Student: The target is an Immunity protein 63 domain-containing protein from Paenibacillus, possibly just one domain of it, and the design is a 65-residue minibinder.

Target sequence: MSDVLTKQELVVKLLELLSQTNFDQEQSNTYVNRLLDPFKWEGVPYVEMENGTYIVTIYERGMPMLKKRLKQTEMVIYWLLEDIIFTTVHVEMLKKYDVDNINTHLKYTSEVIQEMDRNVMNAFQQLGEPYLHWHQTGKRQELESMQPRGRDEGHD

Starting design: MKKFERIKEIILELIDEFEGKSPELIKKLKFYFSIVDDYIKEGIDSKDVVKRIKSRVDKLLYYFQ

Predicted structure:
């Protein structure tokens, strides 16, 4: 019944998975350790464990704007990995084009978006299943939906 | 040029570009616009905050292409 990992076990598992990618290990460690940070970053998924399940919360200005209960550890990991992978690829793109995202910004042309798609896809290919399939079928969008469907619907 | 004002301009351009296409995207963009506006009113001057907010706006744009 209780396959729920502790937050520390989640950190270890995420680092193990990210080590399968070509991402810089120190950078991966920084992003994974945000889970332990008491300060909640805008739009970043955070995880707490309660009653044998996971509560994933996205905060905006310290307010919980999205909160979902999940039972599957791999689904929680997917959600966390998706954000870490995007963030890593995005930083790499900013560096490539020598923009600081403060005074200078990327133009999101089709060429830039396609390059980001390839880099994100490559990371998920290195992770394998189930993360690759979930990426390819748009699971992130389903998980981040704010539209209510009913009180009894849950993500397993 | 003020960091937060540039980001507000970019968000307004995105709202205009995606008008009528996704109510949820527009709602999130307007929310980030209001967050930036609040930071300006509070006198927050942090490059890290600007970068974090802009990264979130960029993620929205990336996924709605």
């Amino acid at each position: 019944m209780s396959d729920v990992l502790t937050k520390q076990e989640l950190v270890v598992k995420l680092l193990e998975l990210l080590s399968q990618t070509n991402f810089d290990q120190e950078q991966s460690n920084t992003y994974v350790n945000r889970l332990l940070d008491p300060f909640k970053w805008e739009g970043v998924p955070y995880v707490e464990m309660e009653n044998g399940t996971y509560i994933v919360t996205i905060y905006e200005r310290g307010m919980p704007m999205l909160k979902k209960r999940l039972k599957q550890t791999e689904m929680v990991i997917y959600w966390l990995l998706e954000d870490i992978i995007f963030t890593t690829v995005h930083v790499e793109m900013l560096k490539k084009y020598d923009v600081d995202n403060i005074n200078t910004h990327l133009k999101y042309t089709s060429e830039v978006i396609q390059e980001m798609d390839r880099n994100v896809m490559n990371a998920f290919q290195q992770l394998g299943e189930p993360y690759l399939h979930w990426h390819q079928t748009g699971k992130r969008q389903e998980l981040e939906s704010m539209q209510p469907r009913g009180r009894d619907e849950g993500h397993d | 040029m003020k960091k937060f004002e540039r980001i507000k301009e970019i968000i307004l351009e995105l709202i205009d570009e995606f008008e009528g296409k996704s109510p949820e995207l527009i709602k999130k963009l307007k929310f980030y616009f209001s967050i930036v506006d609040d930071y300006i009113k509070e006198g927050i001057d942090s490059k890290d905050v600007v970068k974090r907010i802009k990264s979130r706006v960029d993620k929205l744009l990336y996924y709605f292409q």

How does the binder sit?

Tutor: It has three helices. The first touches a target loop at Ile102 and His105, and the second lies against the target's Glu60, Arg61 and Met65. The third runs from the loop around the target's Glu42 across a helical surface bearing Asp83, Phe86, His90 and Met116. Every effect rests on how a model rates the predicted interface, so structures and outcomes alike are computed, not measured.

Student: What does the first trial, p.Arg6Tyr/p.Ile7Lys/p.Glu24Arg in the binder, do?

Tutor: Predicted binding is weaker. All three original residues only graze the target. Tyr6 and Arg24 make no lasting contact, while Lys7 brushes the target's Ile102 and Asn103. Elsewhere, binder Phe31 loses target Met65, but no single substitution can be blamed.

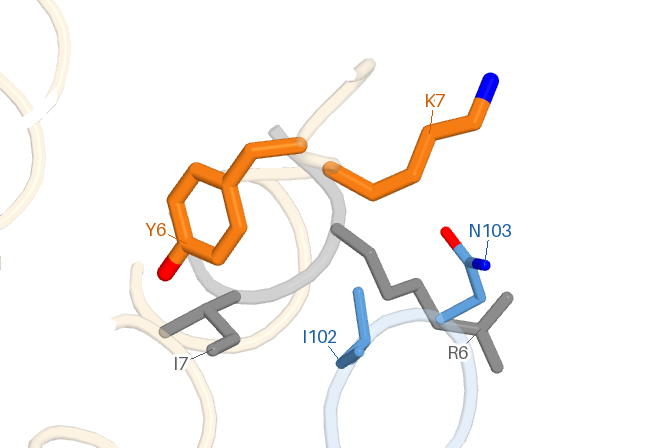
The p.Arg6Tyr/p.Ile7Lys substitutions near target Ile102 and Asn103, with the old binder laid onto the new pose, old side chains gray, new ones orange and target residues blue. These views use one predicted model apiece and draw its polar contacts as dashes; the text counts only contacts that most of the models share.

Student: What about p.Arg56Glu, in the third helix?

Tutor: It is predicted to weaken binding greatly. Arg56 forms a salt bridge with the target's Asp83 and hydrogen bonds to its Thr87 and Gly43 backbone. Glutamate loses all three and puts a negative charge near the target's Glu60 and Asp83, so repulsion probably adds to the cost.

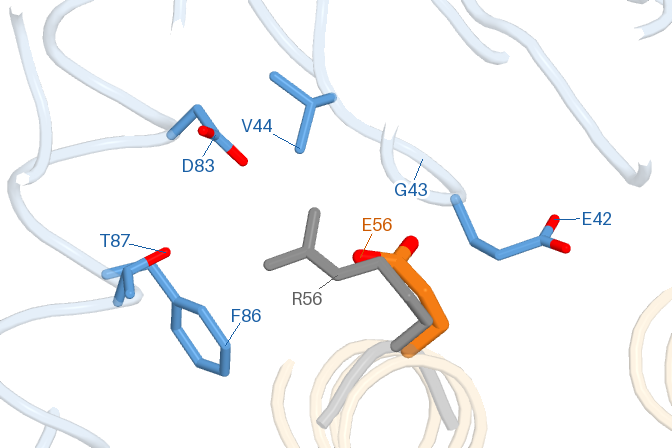
The p.Arg56Glu substitution with target Glu42, Gly43, Asp83 and Thr87.

Student: And p.Lys3Arg, in the first helix?

Tutor: Predicted binding is essentially unchanged. Either side chain rests against the target's Ile102, a contact that probably needs only the carbon stretch both share.

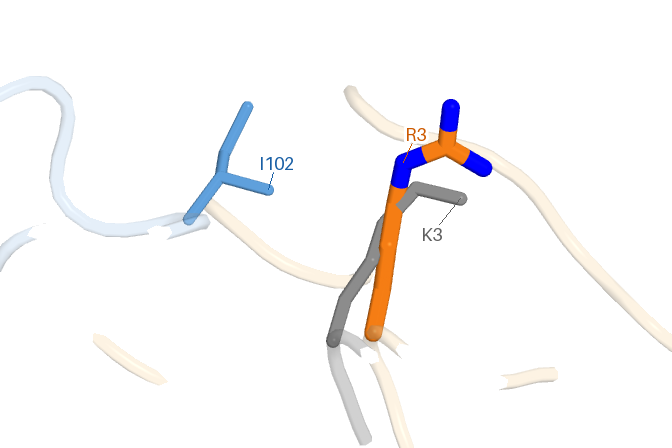
The p.Lys3Arg substitution beside target Ile102.

Student: How does p.Lys47Arg fare?

Tutor: It leaves predicted binding about level. This third-helix position also leans on target Ile102 before and after. The binder's second helix loses some contacts with target Glu60 and Arg61, without evident cost. The starting design remains the best design so far.

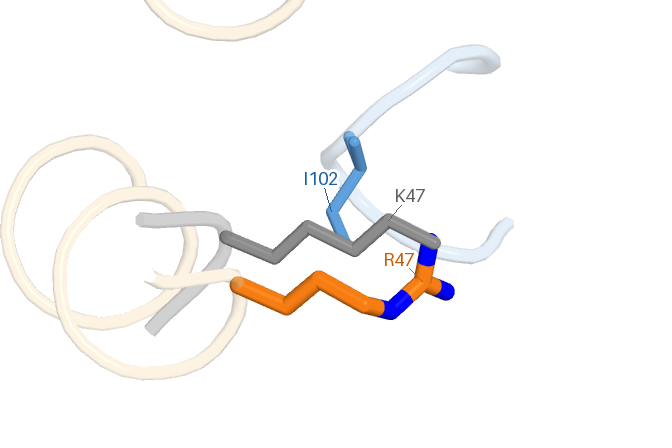
The p.Lys47Arg substitution beside target Ile102.

Student: And the same exchange further along, p.Lys54Arg?

Tutor: Here predicted binding is weaker. Lys54 hydrogen bonds to the target's Asn101 and His105. Arginine keeps the first bond but trades the second for one to the backbone of target Thr104, and two second-helix contacts also go. Lysine's compact tip may suit this loop better.

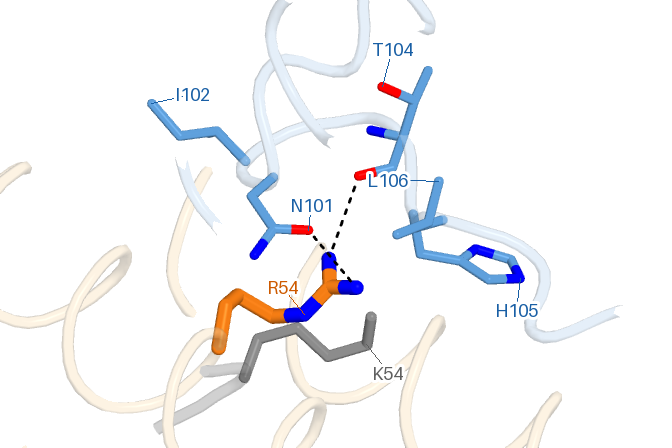
The p.Lys54Arg substitution with target Asn101, Thr104 and His105.

Student: What happens with p.Tyr62Ala?

Tutor: Predicted binding is far weaker. Near the end of the third helix, Tyr62 nestles against the target's Phe86, Ile113 and Met116 and hydrogen bonds to its Asp117. With alanine, the binder cannot be placed reliably. A methyl group presumably leaves that hydrophobic patch unfilled, and it offers no hydrogen bond.

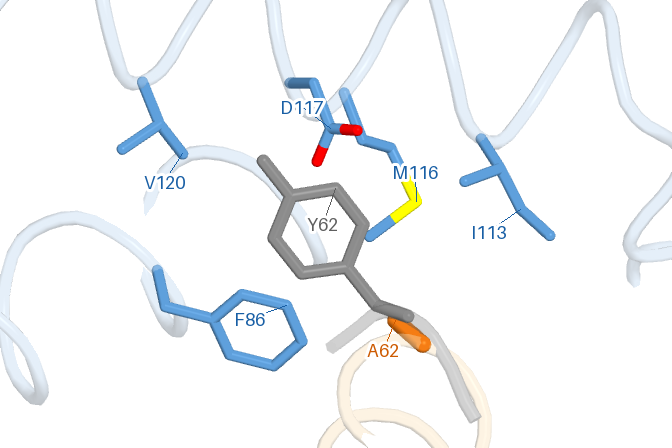
The p.Tyr62Ala substitution with target Phe86, Ile113, Met116 and Asp117.

Student: What comes of p.Arg6Tyr/p.Phe31Gly/p.Tyr32Trp?

Tutor: The set is predicted to weaken binding sharply. Tyr6 now lies against target His105, but Gly31 gives up phenylalanine's contacts with target Glu60 and Met65. Trp32 touches the target's Glu42 and Glu60 without tyrosine's hydrogen bond to the latter. Binder Arg56 and Lys59 also lose salt bridges to target Asp83 and Glu82, respectively. Glycine may loosen the second helix, though its effect isn't isolated.

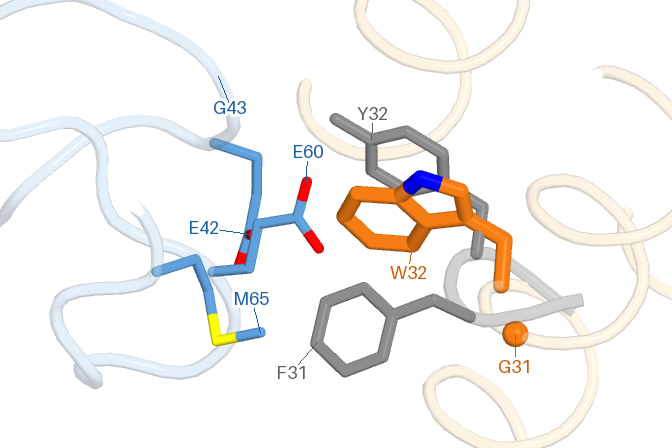
The p.Phe31Gly/p.Tyr32Trp substitutions with target Glu42, Glu60 and Met65.

Student: And p.Met1Ser/p.Asp38Arg/p.Tyr62Asn?

Tutor: Predicted binding is much weaker, and no dependable arrangement emerges. Met1 has no lasting contact to lose. Asp38 pairs with target Arg61, which an arginine could repel, and asparagine lacks the ring of Tyr62. Given the alanine result, losing that ring could be enough, but the charge reversal may contribute.

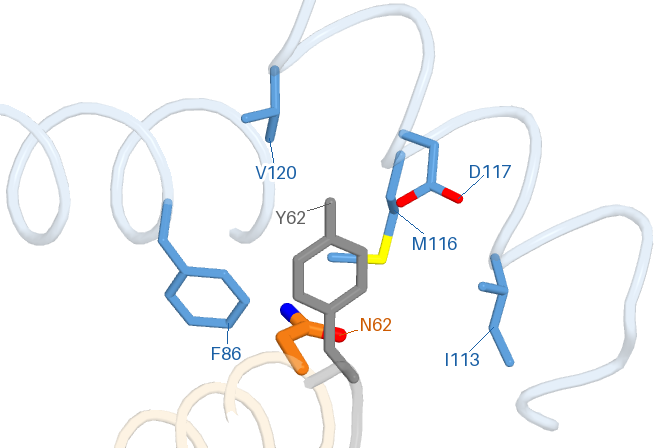
The p.Tyr62Asn substitution, laid onto the earlier design's pose, with target Phe86, Ile113, Met116 and Asp117.

Student: What does p.Tyr39Trp/p.Arg52Ser/p.Leu61Glu do?

Tutor: Predicted binding stays about the same, although the binder shifts. Trp39 loses tyrosine's hydrogen bond to target Glu42. Ser52 keeps arginine's contact with target Trp41 and adds a bond to the target's Glu42 backbone. Binder Glu61 stays against target Tyr108, as leucine does, and bonds to target His105. Gains and losses may cancel, and none of these substitutions is kept.

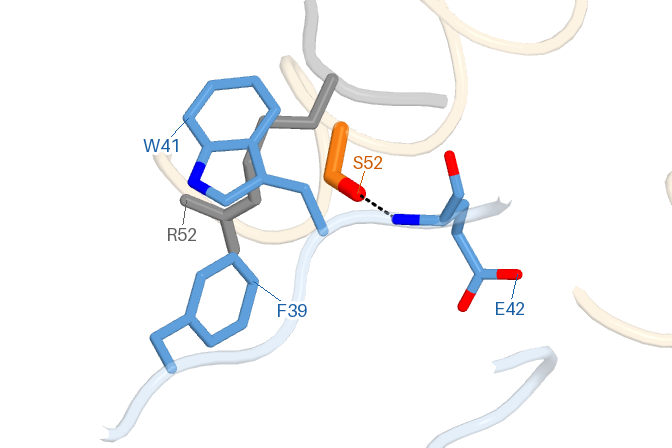
The p.Arg52Ser substitution with target Phe39, Trp41 and Glu42.

Student: How about p.Asp58Ile?

Tutor: It is predicted to weaken binding severely. From the third helix, Asp58 hydrogen bonds to the target's His90, Asn101 and Tyr108. Isoleucine cannot make such bonds, and the model finds no convincing placement for the variant. That polar cluster seems to need a hydrogen-bond acceptor.

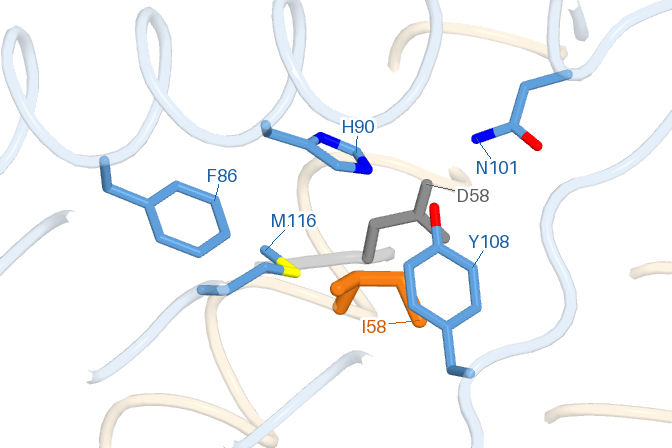
The p.Asp58Ile substitution with target His90, Asn101 and Tyr108.

Student: And next door, p.Lys59Arg?

Tutor: Predicted binding is far weaker. Lys59 lies against target Phe86 and forms salt bridges with the target's Glu82 and Asp83. Arginine loses the Asp83 bridge and brings its charge close to target Arg140. Positive charge alone appears insufficient here; its exact placement probably matters.

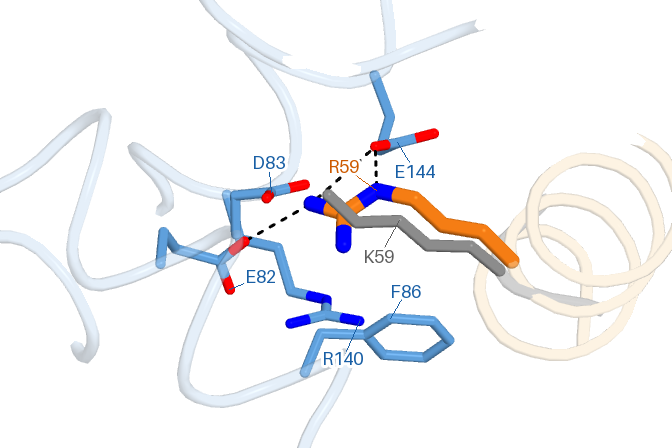
The p.Lys59Arg substitution with target Glu82, Asp83, Phe86 and Arg140.

Student: What does p.Arg52Gln do?

Tutor: It is predicted to strengthen binding. Arg52 rests only on the target's Trp41. Glutamine keeps that contact, settles against the target's Glu42 and hydrogen bonds to its backbone. A shorter, neutral side chain may fit this loop better. Ser52 makes a backbone bond there too, but its companion substitutions obscure its effect. With Gln52, this becomes the best design so far.

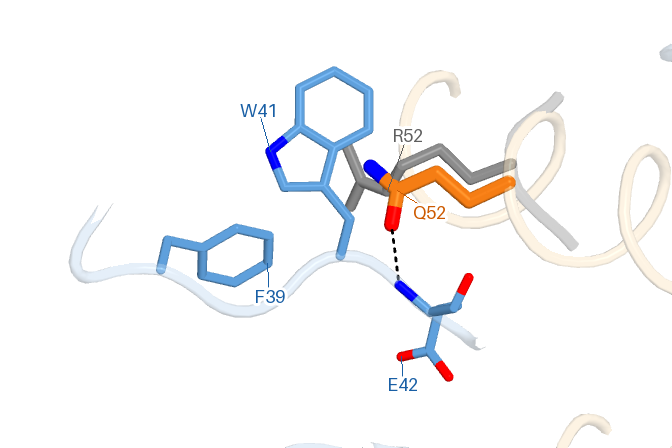
The p.Arg52Gln substitution with target Phe39, Trp41 and Glu42.

Student: On that design, what about p.Phe31Leu/p.Lys54Arg/p.Gln65Arg?

Tutor: Predicted binding is weaker. Leu31 only skims target Glu60 and loses phenylalanine's contact with target Met65. Arg54 keeps the bond to target Asn101 but leaves target His105, while position 65 still touches target Ile113. This agrees with the earlier Arg54 result, though the substitutions aren't separated here.

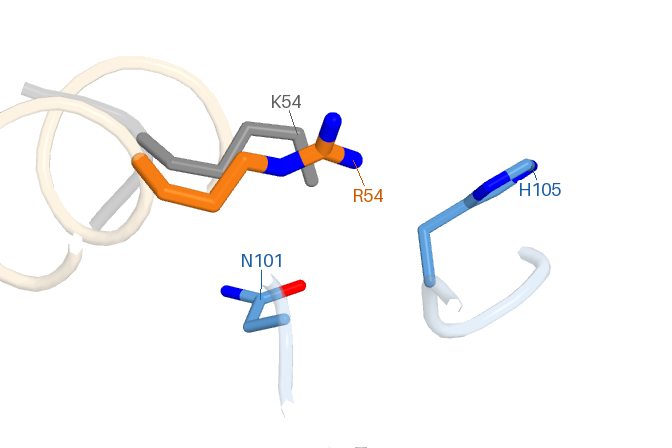
The p.Lys54Arg substitution with target Asn101 and His105.

Student: And p.Lys27Ser/p.Val50Ala/p.Phe64Tyr?

Tutor: Predicted binding is stronger. Positions 27 and 64 have no persistent target contact before or after, and position 50 just brushes target Ile102 either way, so their own contacts don't explain it. Elsewhere, binder Arg6 gains a hydrogen bond to target Asn103 and binder Val49 meets target Glu42, perhaps through a small repositioning. None can take individual credit, and all three join Gln52 in the best design so far.

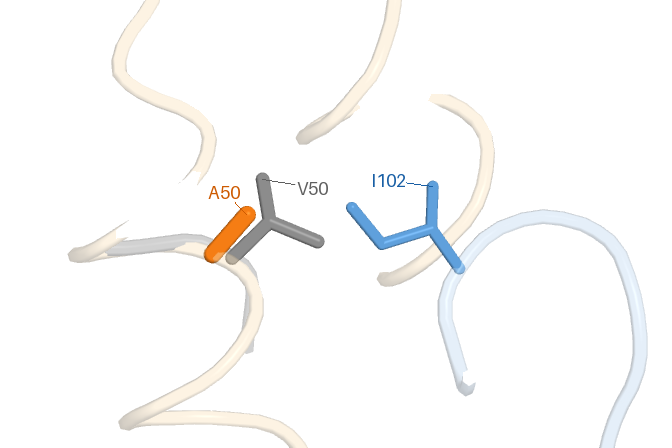
The p.Val50Ala substitution beside target Ile102.

Student: How does p.Glu17Gln/p.Tyr32Ile/p.Lys51Gln compare with that?

Tutor: It is predicted to weaken binding considerably. Gln17 loses a faint contact with target Lys107, and Gln51 touches target Ile102 as lysine does. Ile32 loses both tyrosine's packing and its hydrogen bond with target Glu60, and the binder's Tyr39, Val49 and Gln52 no longer nestle against target Glu42. Losing Tyr32 is a plausible cause, but it isn't tested alone.

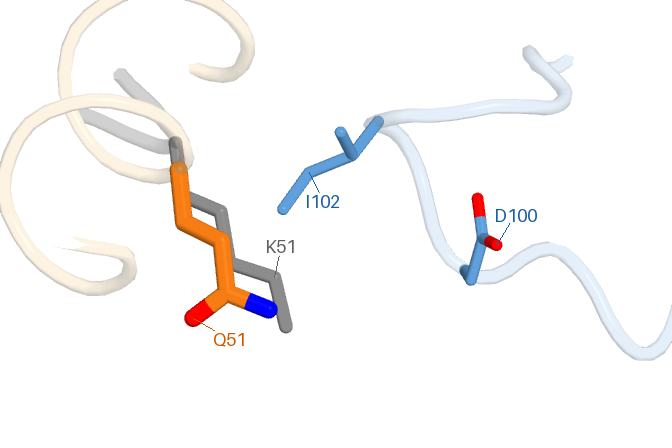
The p.Lys51Gln substitution with target Asp100 and Ile102.

Student: What about p.Asp38Gly/p.Lys59Trp/p.Tyr62Trp?

Tutor: Predicted binding is much weaker, with no trustworthy placement of the binder. Gly38 cannot pair with target Arg61, and Trp59 cannot form salt bridges with target Glu82 and Asp83. Trp62 is aromatic, but bulkier than tyrosine and without the hydroxyl that reaches target Asp117. Any of these could contribute.

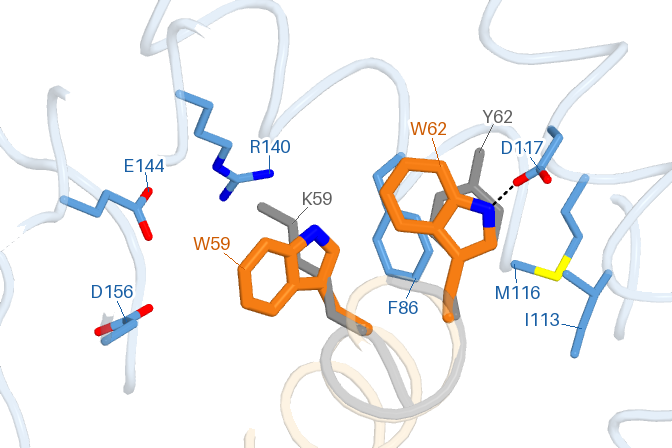
The p.Lys59Trp/p.Tyr62Trp substitutions with target Phe86, Met116, Asp117 and Arg140.

Student: Which design comes out best overall?

Tutor: The one carrying p.Lys27Ser/p.Val50Ala/p.Arg52Gln/p.Phe64Tyr. Its predicted binding is far stronger than the starting design's, and its interface is modelled with confidence.

Final design: MKKFERIKEIILELIDEFEGKSPELISKLKFYFSIVDDYIKEGIDSKDVAKQIKSRVDKLLYYYQ

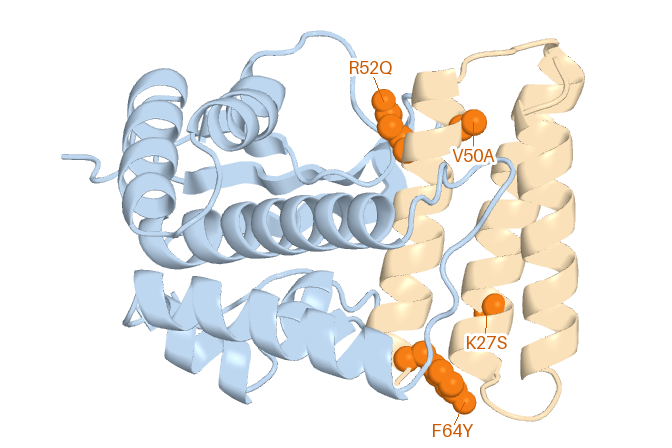
The whole final complex, with the target pale blue, the binder pale orange and side chains that differ from the start as orange spheres.

Student: So what does this target want from a binder?

Tutor: The predictions favor a closely matched third helix. Arg56 supplies positive charge to target Asp83, and Asp58 accepts hydrogen bonds from the target's His90, Asn101 and Tyr108. Lys59 bridges the target's Glu82 and Asp83, while Tyr62 covers its hydrophobic patch and reaches its Asp117. Along the target's loops, they favor lysine at binder position 54 and neutral glutamine at 52.

In the second helix, the binder's aromatic Phe31 and Tyr32 against target Glu60, and its acidic Asp38 facing target Arg61, look worth keeping, though that evidence comes only from combined substitutions. Binder positions 3 and 47 accept lysine or arginine. The predictions argue against negative charge at 56, a hydrophobic residue at 58, losing the tyrosine at 62, and treating arginine as a stand-in for lysine at 54 or 59.